The target is a protein annotated as the N-methyl-D-aspartate receptor NMDAR2C subunit, from a Gammaproteobacteria bacterium.

Target sequence: MNTLENRFIDLWCAYSRSPNRQLAKDVHQGLVEYYNEDWRSYHTFKHIRDTLRWLDDCKEHADDSDAIEMAIWFHDCIYVIGASDNEARSRDYFLGVSGGALDDRFRGRVAHLIMDTCHNEKPDSNDGRLIADIDLTSFGLAWEDYYSDFIDVQKECCIHKPATFESKTFYMNKLKERKTIYYSDFYLQHYEASAQHNIANHLDRITLEYQEQGTVS

Starting minibinder sequence: MSFPLSFRFRSPDGEITVRSDDPRAFREGVRFVEALLARGLSPAQVIHRLFLLAQRARRRGEEGHVFWDEETGESVVVVELGGEVVEIRQRRLQ

Co-folded model of the target and the binder:
């Protein structure tokens, strides 16, 4: 019935030392519980579903698309708003639930790929660069989808405090420090121009908004 | 960090060790793990519950550290219970 559940179970069992479908179901259920936490607006199961679809669009460019997929399933499962170690916590959750169950080489590749979603520096592998790009696909979507995703991120970021000019623009300014938004040839070809336009358009709108309020000169 | 109080649970799938320097927090940690084991949870479900405990503590502004200890092959959770720190480690048997 749940095609994404079966997709996860099949992937887990394919890399299991001794395939166990019930164990895979238990792991999947734990992920569902995390991604359905009621405070989440962006880092939900929808984000995982969309990210898996974006992987499917470019998986022929991956060296190990199975490892990327497993990393996608886990990469935001542990999330504390404002923490700097969410990806490391998510990696360690994966290592915990997969220990003794999955092939150790596969576990190592997945753990590394989860850390590549930190976006702090350029990943050192093709697949690391690809998962980093996939995770930022929202920037390159049609404006309406880009903006909808931004609103959802803001809902999460502003649970405890109101949005400011700085909080709305911080990540976009961080991305502008890079020569390009994306690393991989596929994303440069298909998403880069749109992401640049979305970011520029959005920064202009935020600037105008705060000029009307007298908070940006 | 020194945790002189220690108790180790053995289960079919591995070991869970509870440690603390505070007797009340220690007993609360032991009771928490006893409840998990009484439910017959799988090792993955136990890890899920331990990480959830830590996540909920972090949301309340309390200690809630989680990590994988590569040297020992353990999932480690460090949380406040009753204002004092408890460490819970799970190691899976092969």
């Amino acid at each position: 019935m749940n095609t994404l559940e079966n997709r996860f179970i099949d992937l887990w069992c394919a890399y299991s030392r001794s395939p166990n479908r019930q164990l895979a179901k238990d792991v999947h259920q734990g992920l569902v519980e995390y991604y359905n936490e009621d405070w989440r607006s962006y880092h939900t199961f929808k984000h995982i579903r969309d990210t898996l679809r974006w992987l499917d669009d470019c998986k022929e460019h991956a060296d190990d698309s199975d490892a990327i997929e497993m990393a996608i399933w886990f990469h935001d499962c542990i999330y504390v708003i404002g923490a700097s170690d969410n990806e490391a916590r998510s990696r360690d959750y994966f290592l915990g639930v997969s220990g003794g169950a999955l092939d150790d080489r596969f576990r190592g590749r997945v753990a590394h790929l989860i850390m590549d979603t930190c976006h702090n520096e350029k990943p050192d592998s093709n697949d690391g660069r690809l998962i980093a790009d996939i995770d930022l696909t929202s920037f390159g979507l049609a404006w309406e989808d880009y903006y909808s995703d931004f609103i959802d991120v803001q809902k999460e970021c502003c649970i405890h405090k109101p949005a400011t000019f700085e909080s709305k623009t911080f990540y976009m300014n961080k991305l502008k420090e890079r020569k390009t938004i994306y690393y991989s040839d596929f994303y440069l070809q298909h998403y880069e121009a749109s992401a640049q336009h979305n970011i520029a358009n959005h920064l202009d709108r935020i600037t105008l908004e705060y000029q009307e309020q007298g908070t940006v000169s | 960090m020194s945790f002189p109080l220690s108790f180790r649970f053995r289960s079919p799938d591995g070991e869970i060790t509870v440690r603390s320097d505070d007797p009340r927090a220690f007993r609360e940690g032991v009771r928490f793990v006893e409840a998990l084991l009484a439910r017959g949870l799988s090792p993955a479900q136990v890890i899920h519950r331990l990480f959830l405990l830590a996540q909920r503590a972090r949301r309340r502004g309390e200690e809630g550290h989680v990590f994988w200890d590569e040297e020992t092959g353990e999932s480690v959770v460090v949380v406040e219970l009753g204002g004092e720190v408890v460490e819970i480690r799970q190691r899976r048997l092969q």

All structures and effects on binding described here are computed predictions, and none is a laboratory measurement.

The first design carries F51→W/G64→S/R92→K and is expected to be a much weaker binder than the start. Originally, binder F51 rests against target I78, D92 and Y93, binder G64 makes a backbone hydrogen bond to target R89, and binder R92 hydrogen bonds to the backbone of target V97 and G99. The variant cannot be placed reliably on the target, and no single replacement can be blamed. The start remains the working design.

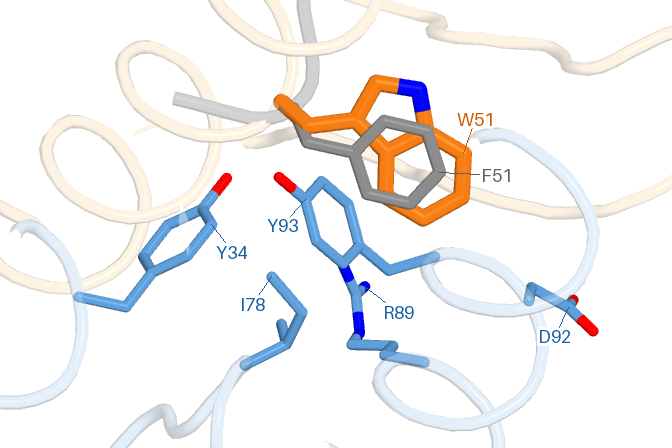
F51→W overlaid on the earlier pose, with the old side chain in gray, the new one in orange, and target Y34, I78, R89, D92 and Y93 in blue. These views use one predicted model apiece and draw its polar contacts as dashes; the text goes by what most predictions agree on, which may be fewer bonds.

The replacement L52→R, in the binder's second helix, is expected to enhance affinity greatly. Leucine only grazes target Y34 and E37, whereas arginine lies against E33 and Y34 and forms salt bridges with E33 and E37. A polar side chain probably suits this acidic patch better than a hydrophobic one. Some contacts disappear, including that of binder I47 with target Y93, but this becomes the working design.

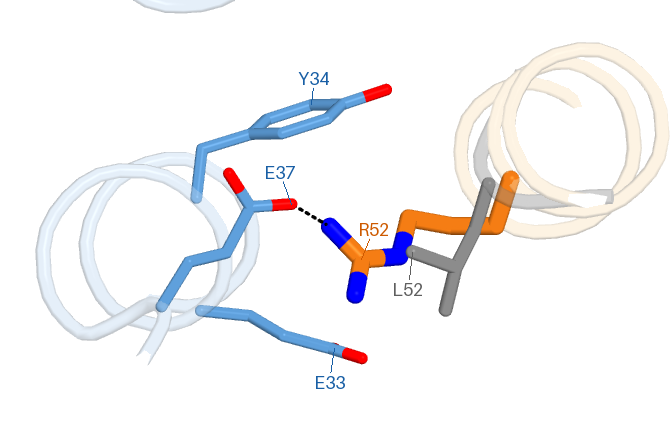
L52→R beside target E33, Y34 and E37.

Q55→N, one turn along the same helix, is predicted to destabilize the complex strongly. Glutamine has only glancing contact with target Y34, E37 and Y79, and the shorter asparagine settles against Y34. Meanwhile, binder R52 loses its salt bridge to target E37, and binder A44 and I47 lose contact with target V97 and G96, respectively. In this sequence context, those losses may outweigh the new contacts made by binder W68 and S75. The working design is unchanged.

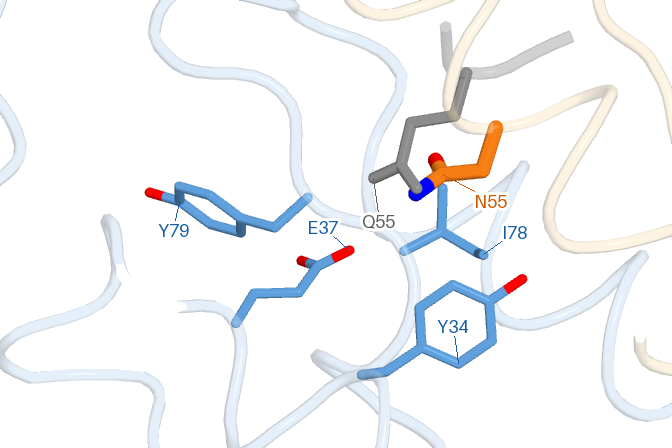
Q55→N with target Y34, E37, I78 and Y79.

Together, I47→M/F67→I/W68→F are predicted to be highly deleterious. Binder I47 normally covers target G96 and V97. On the binder's third strand, F67 brushes target D92, while W68 lies across target D92, L95 and G96 and makes a backbone hydrogen bond to D92. Phenylalanine may cover that surface less well than tryptophan, but the variant has no dependable pose in which to check this, and it is dropped.

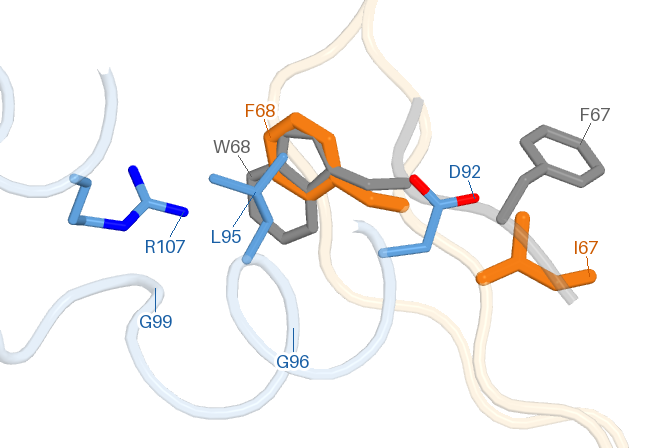
W68→F and F67→I near target D92, L95, G96, G99 and R107.

The design with Q45→R/R52→W/R92→Q is expected to be a far weaker binder. Binder position 45 goes from close to marginal contact with target D26. Tryptophan at binder position 52 leans on target Q29 and E33 but cannot form salt bridges, and binder Q92 touches target G100 without arginine's hydrogen bonds to the backbone. Binder H48 also loses its hydrogen bonds to target E33 and Y93. This broad loss of polar contacts plausibly explains the result, and none of the replacements is kept.

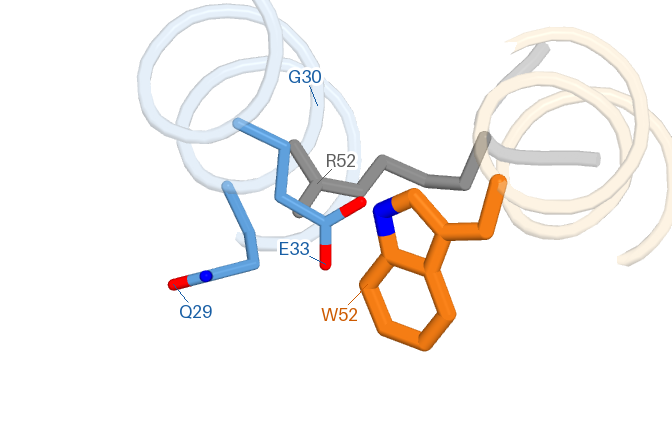
R52→W near target Q29, G30 and E33, with the old binder overlaid on the new pose.

H48→W/F51→M is expected to reduce affinity sharply. In the working design, binder H48 sits among target G30, E33, Y34 and Y93, hydrogen bonding to E33 and Y93, and binder F51 meets target D92 and Y93. Tryptophan may be too large for the histidine's site, and methionine lacks phenylalanine's flat ring. Both ideas are tentative because no reliable arrangement of the complex emerges. The pair is discarded.

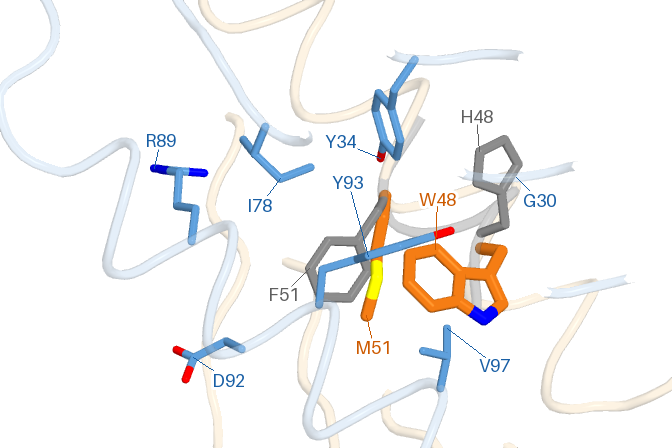
H48→W and F51→M on the earlier pose, among target G30, Y34, I78, R89, D92, Y93 and V97.

With R52→K/V66→T, the prediction is a greatly destabilized complex. Lysine keeps the contact with target Y34 and the salt bridge to E37, but not the one to E33. Threonine exchanges valine's contact with target R89 for a hydrogen bond to D92. The whole binder shifts, and its S42, R49 and R59 lose their polar links to target D26, E33 and E37, respectively. Even conservative replacements can thus move an interface, though either could be responsible here. Neither is carried forward.

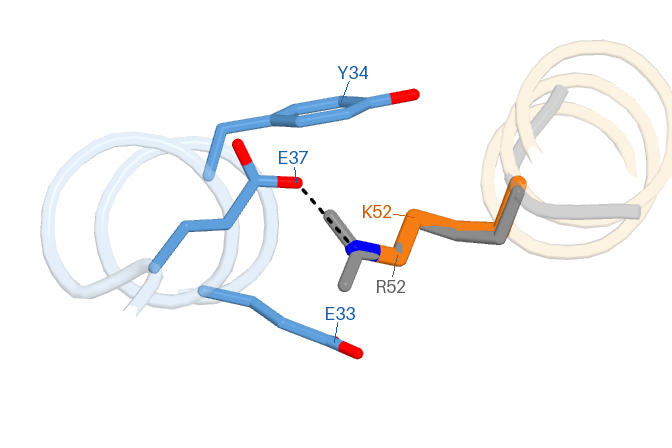
R52→K alongside target E33, Y34 and E37.

The charge reversal R56→E is predicted to be neutral. Although this position is on the binder's second helix, neither side chain makes a lasting contact with the target, which probably explains why its charge matters so little. The working design keeps R56.

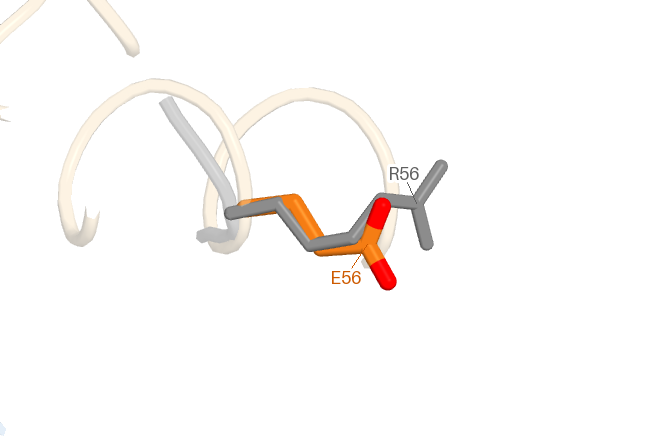
R56→E, with no target residue near enough to be drawn.

For R52→Y, a large reduction in affinity is expected. Tyrosine gives up the salt bridges to target E33 and E37 and only skims Y34, while binder R92 no longer rests against target G99. The bulky ring seems to offer little in return for the interactions it removes, so arginine stays.

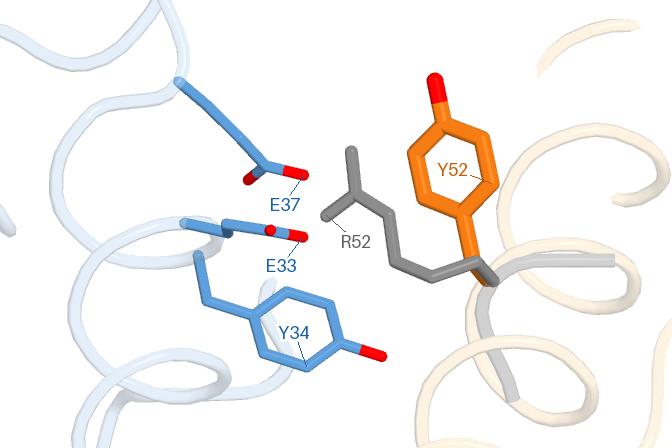
R52→Y with target E33, Y34 and E37.

Q45→H/R59→H is predicted to be strongly deleterious. Binder H45 stays against target D26 and adds hydrogen bonds to its backbone and to target Q29. Binder H59, however, loses arginine's salt bridge to target E37 and scarcely reaches V80, and binder A44 and I47 come away from target V97 and G96. The added hydrogen bonds apparently do not make up for these losses, and the working design stands.

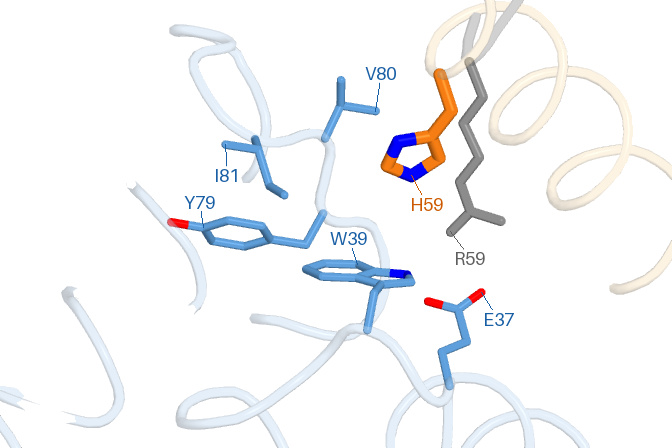
R59→H near target E37, W39, Y79, V80 and I81.

R52→S is expected to leave affinity about the same. Serine forms no salt bridges, but it hydrogen bonds to target Y34. Binder I47 regains target Y93, and binder H48 trades its hydrogen bonds to target E33 and Y93 for backbone-mediated ones with G30 and Y34. A positive charge at binder position 52 therefore appears dispensable if a small polar residue allows compensating contacts. With no clear gain, the working design retains R52.

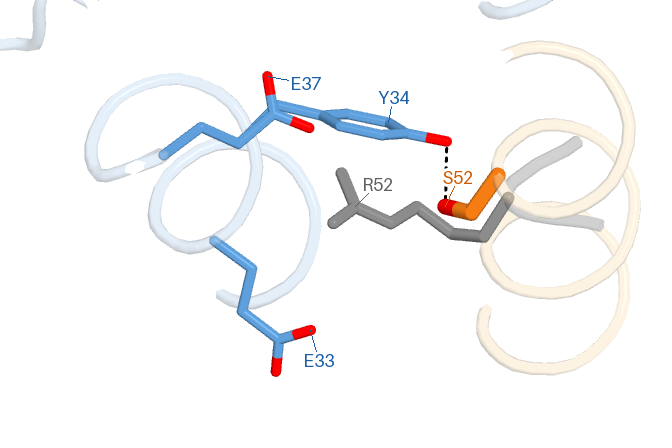
R52→S next to target E33, Y34 and E37.

The design carrying R58→Y/V66→A is expected to be a stronger binder. Binder R58 contacts target V80 and R89 and forms a salt bridge with D85, but it also holds a positive charge close to that of R89. Tyrosine keeps the V80 contact without the charge. Alanine gives up valine's contact with target R89 and lightly touches D92, and binder G64 loses its hydrogen bond to target R89. Relief of repulsion may outweigh these losses, although the effects of the two replacements cannot be separated. Both enter the working design.

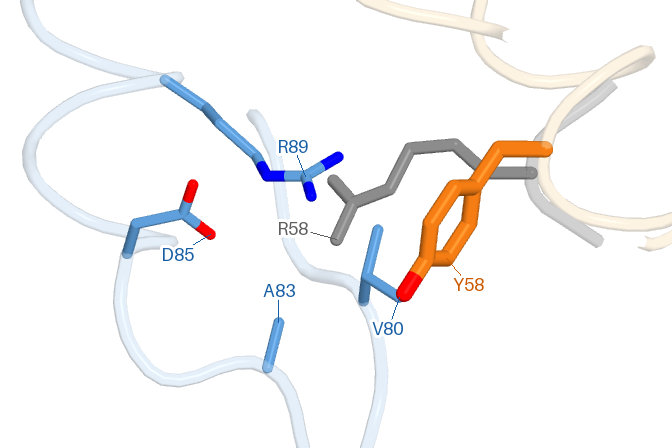
R58→Y among target V80, A83, D85 and R89.

R49→H/F51→M/W68→N is predicted to destabilize the complex severely. Binder R49 has a salt bridge to target E33 that a mostly uncharged histidine is unlikely to maintain. The other replacements remove the aromatic rings that lie over target D92, Y93, L95 and G96. The variant's placement is too uncertain to show which loss matters most, and it is set aside.

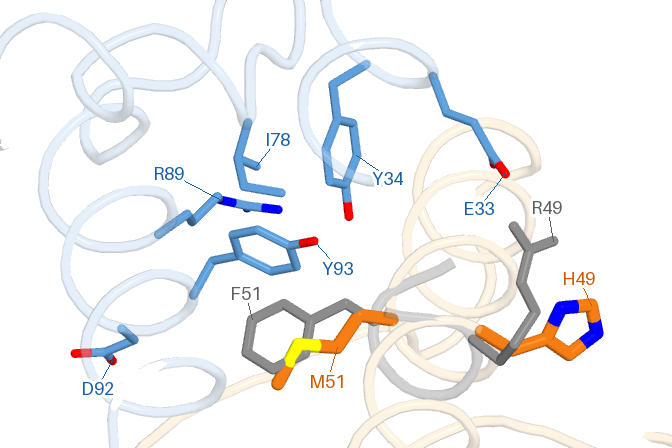
F51→M and R49→H on the earlier pose, with target E33, Y34, I78, R89, D92 and Y93.

The combination G14→H/Q55→N/Q90→R is predicted to be beneficial. Binder positions 14 and 90, both on strands, have no persistent target contact before or after. Asparagine turns glutamine's faint contact with target Y34 into close packing and a hydrogen bond. Binder Y58 gains contacts with target A83 and R89, and binder G64 recovers its backbone hydrogen bond to R89. Q55→N alone is predicted to be highly deleterious in the earlier background, so its effect may depend on Y58 and A66 or on the accompanying replacements; the contacts do not settle which. All three join the working design.

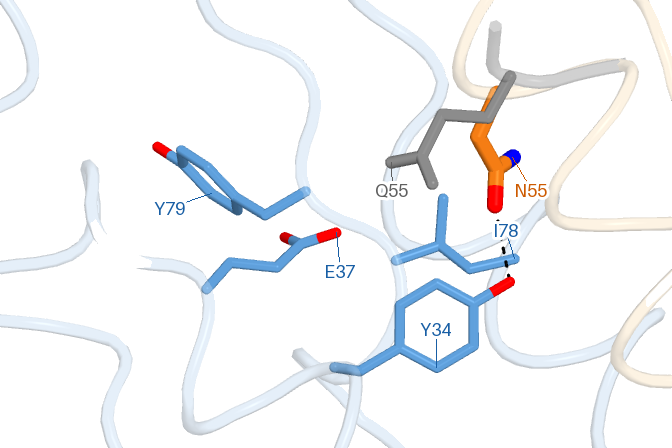
Q55→N beside target Y34, E37, I78 and Y79.

Q45→E/Y58→R is expected to reduce affinity greatly. Binder Q45 lies against target D26, where glutamate would bring negative charges together. Binder Y58 covers target V80, A83 and R89, where arginine would again put a positive charge near R89. Repulsion at either site is a reasonable guess, though there is no trustworthy pose to support it. The pair is not adopted.

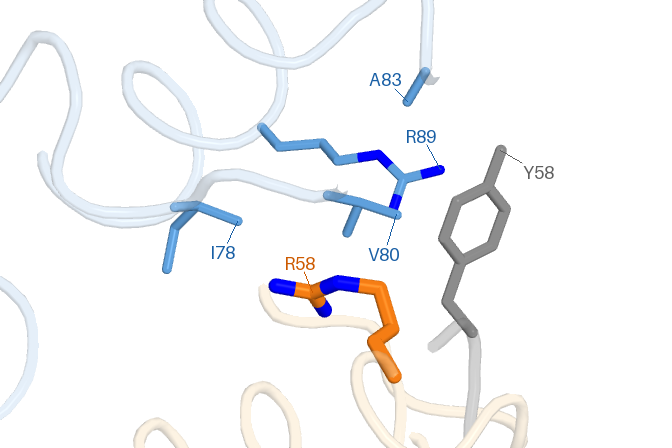
Y58→R with target I78, V80, A83 and R89.

The best design overall carries G14→H/L52→R/Q55→N/R58→Y/V66→A/Q90→R. It is expected to be a much stronger binder than the start, and its interface is predicted with confidence.

Final sequence: MSFPLSFRFRSPDHEITVRSDDPRAFREGVRFVEALLARGLSPAQVIHRLFRLANRAYRRGEEGHAFWDEETGESVVVVELGGEVVEIRRRRLQ

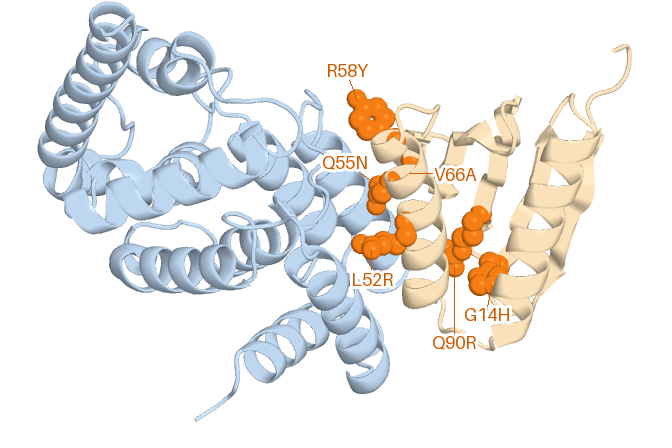
The whole final complex, with the target in pale blue, the binder in pale orange and the side chains that differ from the start as orange spheres.

Against this target, the predictions favor a binder whose second helix presents polar side chains to target E33, Y34 and E37. Binder H48 supplies packing and hydrogen bonds, and R49 and R52 supply salt bridges. Position 52 gives the clearest evidence: arginine and serine do about equally well, while leucine and tyrosine do far worse. Asparagine at binder position 55 can hydrogen bond to target Y34, but is favored only in combination with other replacements.

Around that patch, the favored designs keep hydrophobic I47 and aromatic F51 and W68 against the target helix spanning D92 to V97, and binder R92 bonded to the target backbone near G99. The best also has uncharged Q45 beside target D26, and uncharged, aromatic Y58, introduced with the small A66, beside target R89. These preferences are less certain because they come from combined replacements. With that caution, the predictions argue against enlarging binder H48, removing the aromatic rings at F51 and W68, or placing like charges next to target D26 and R89.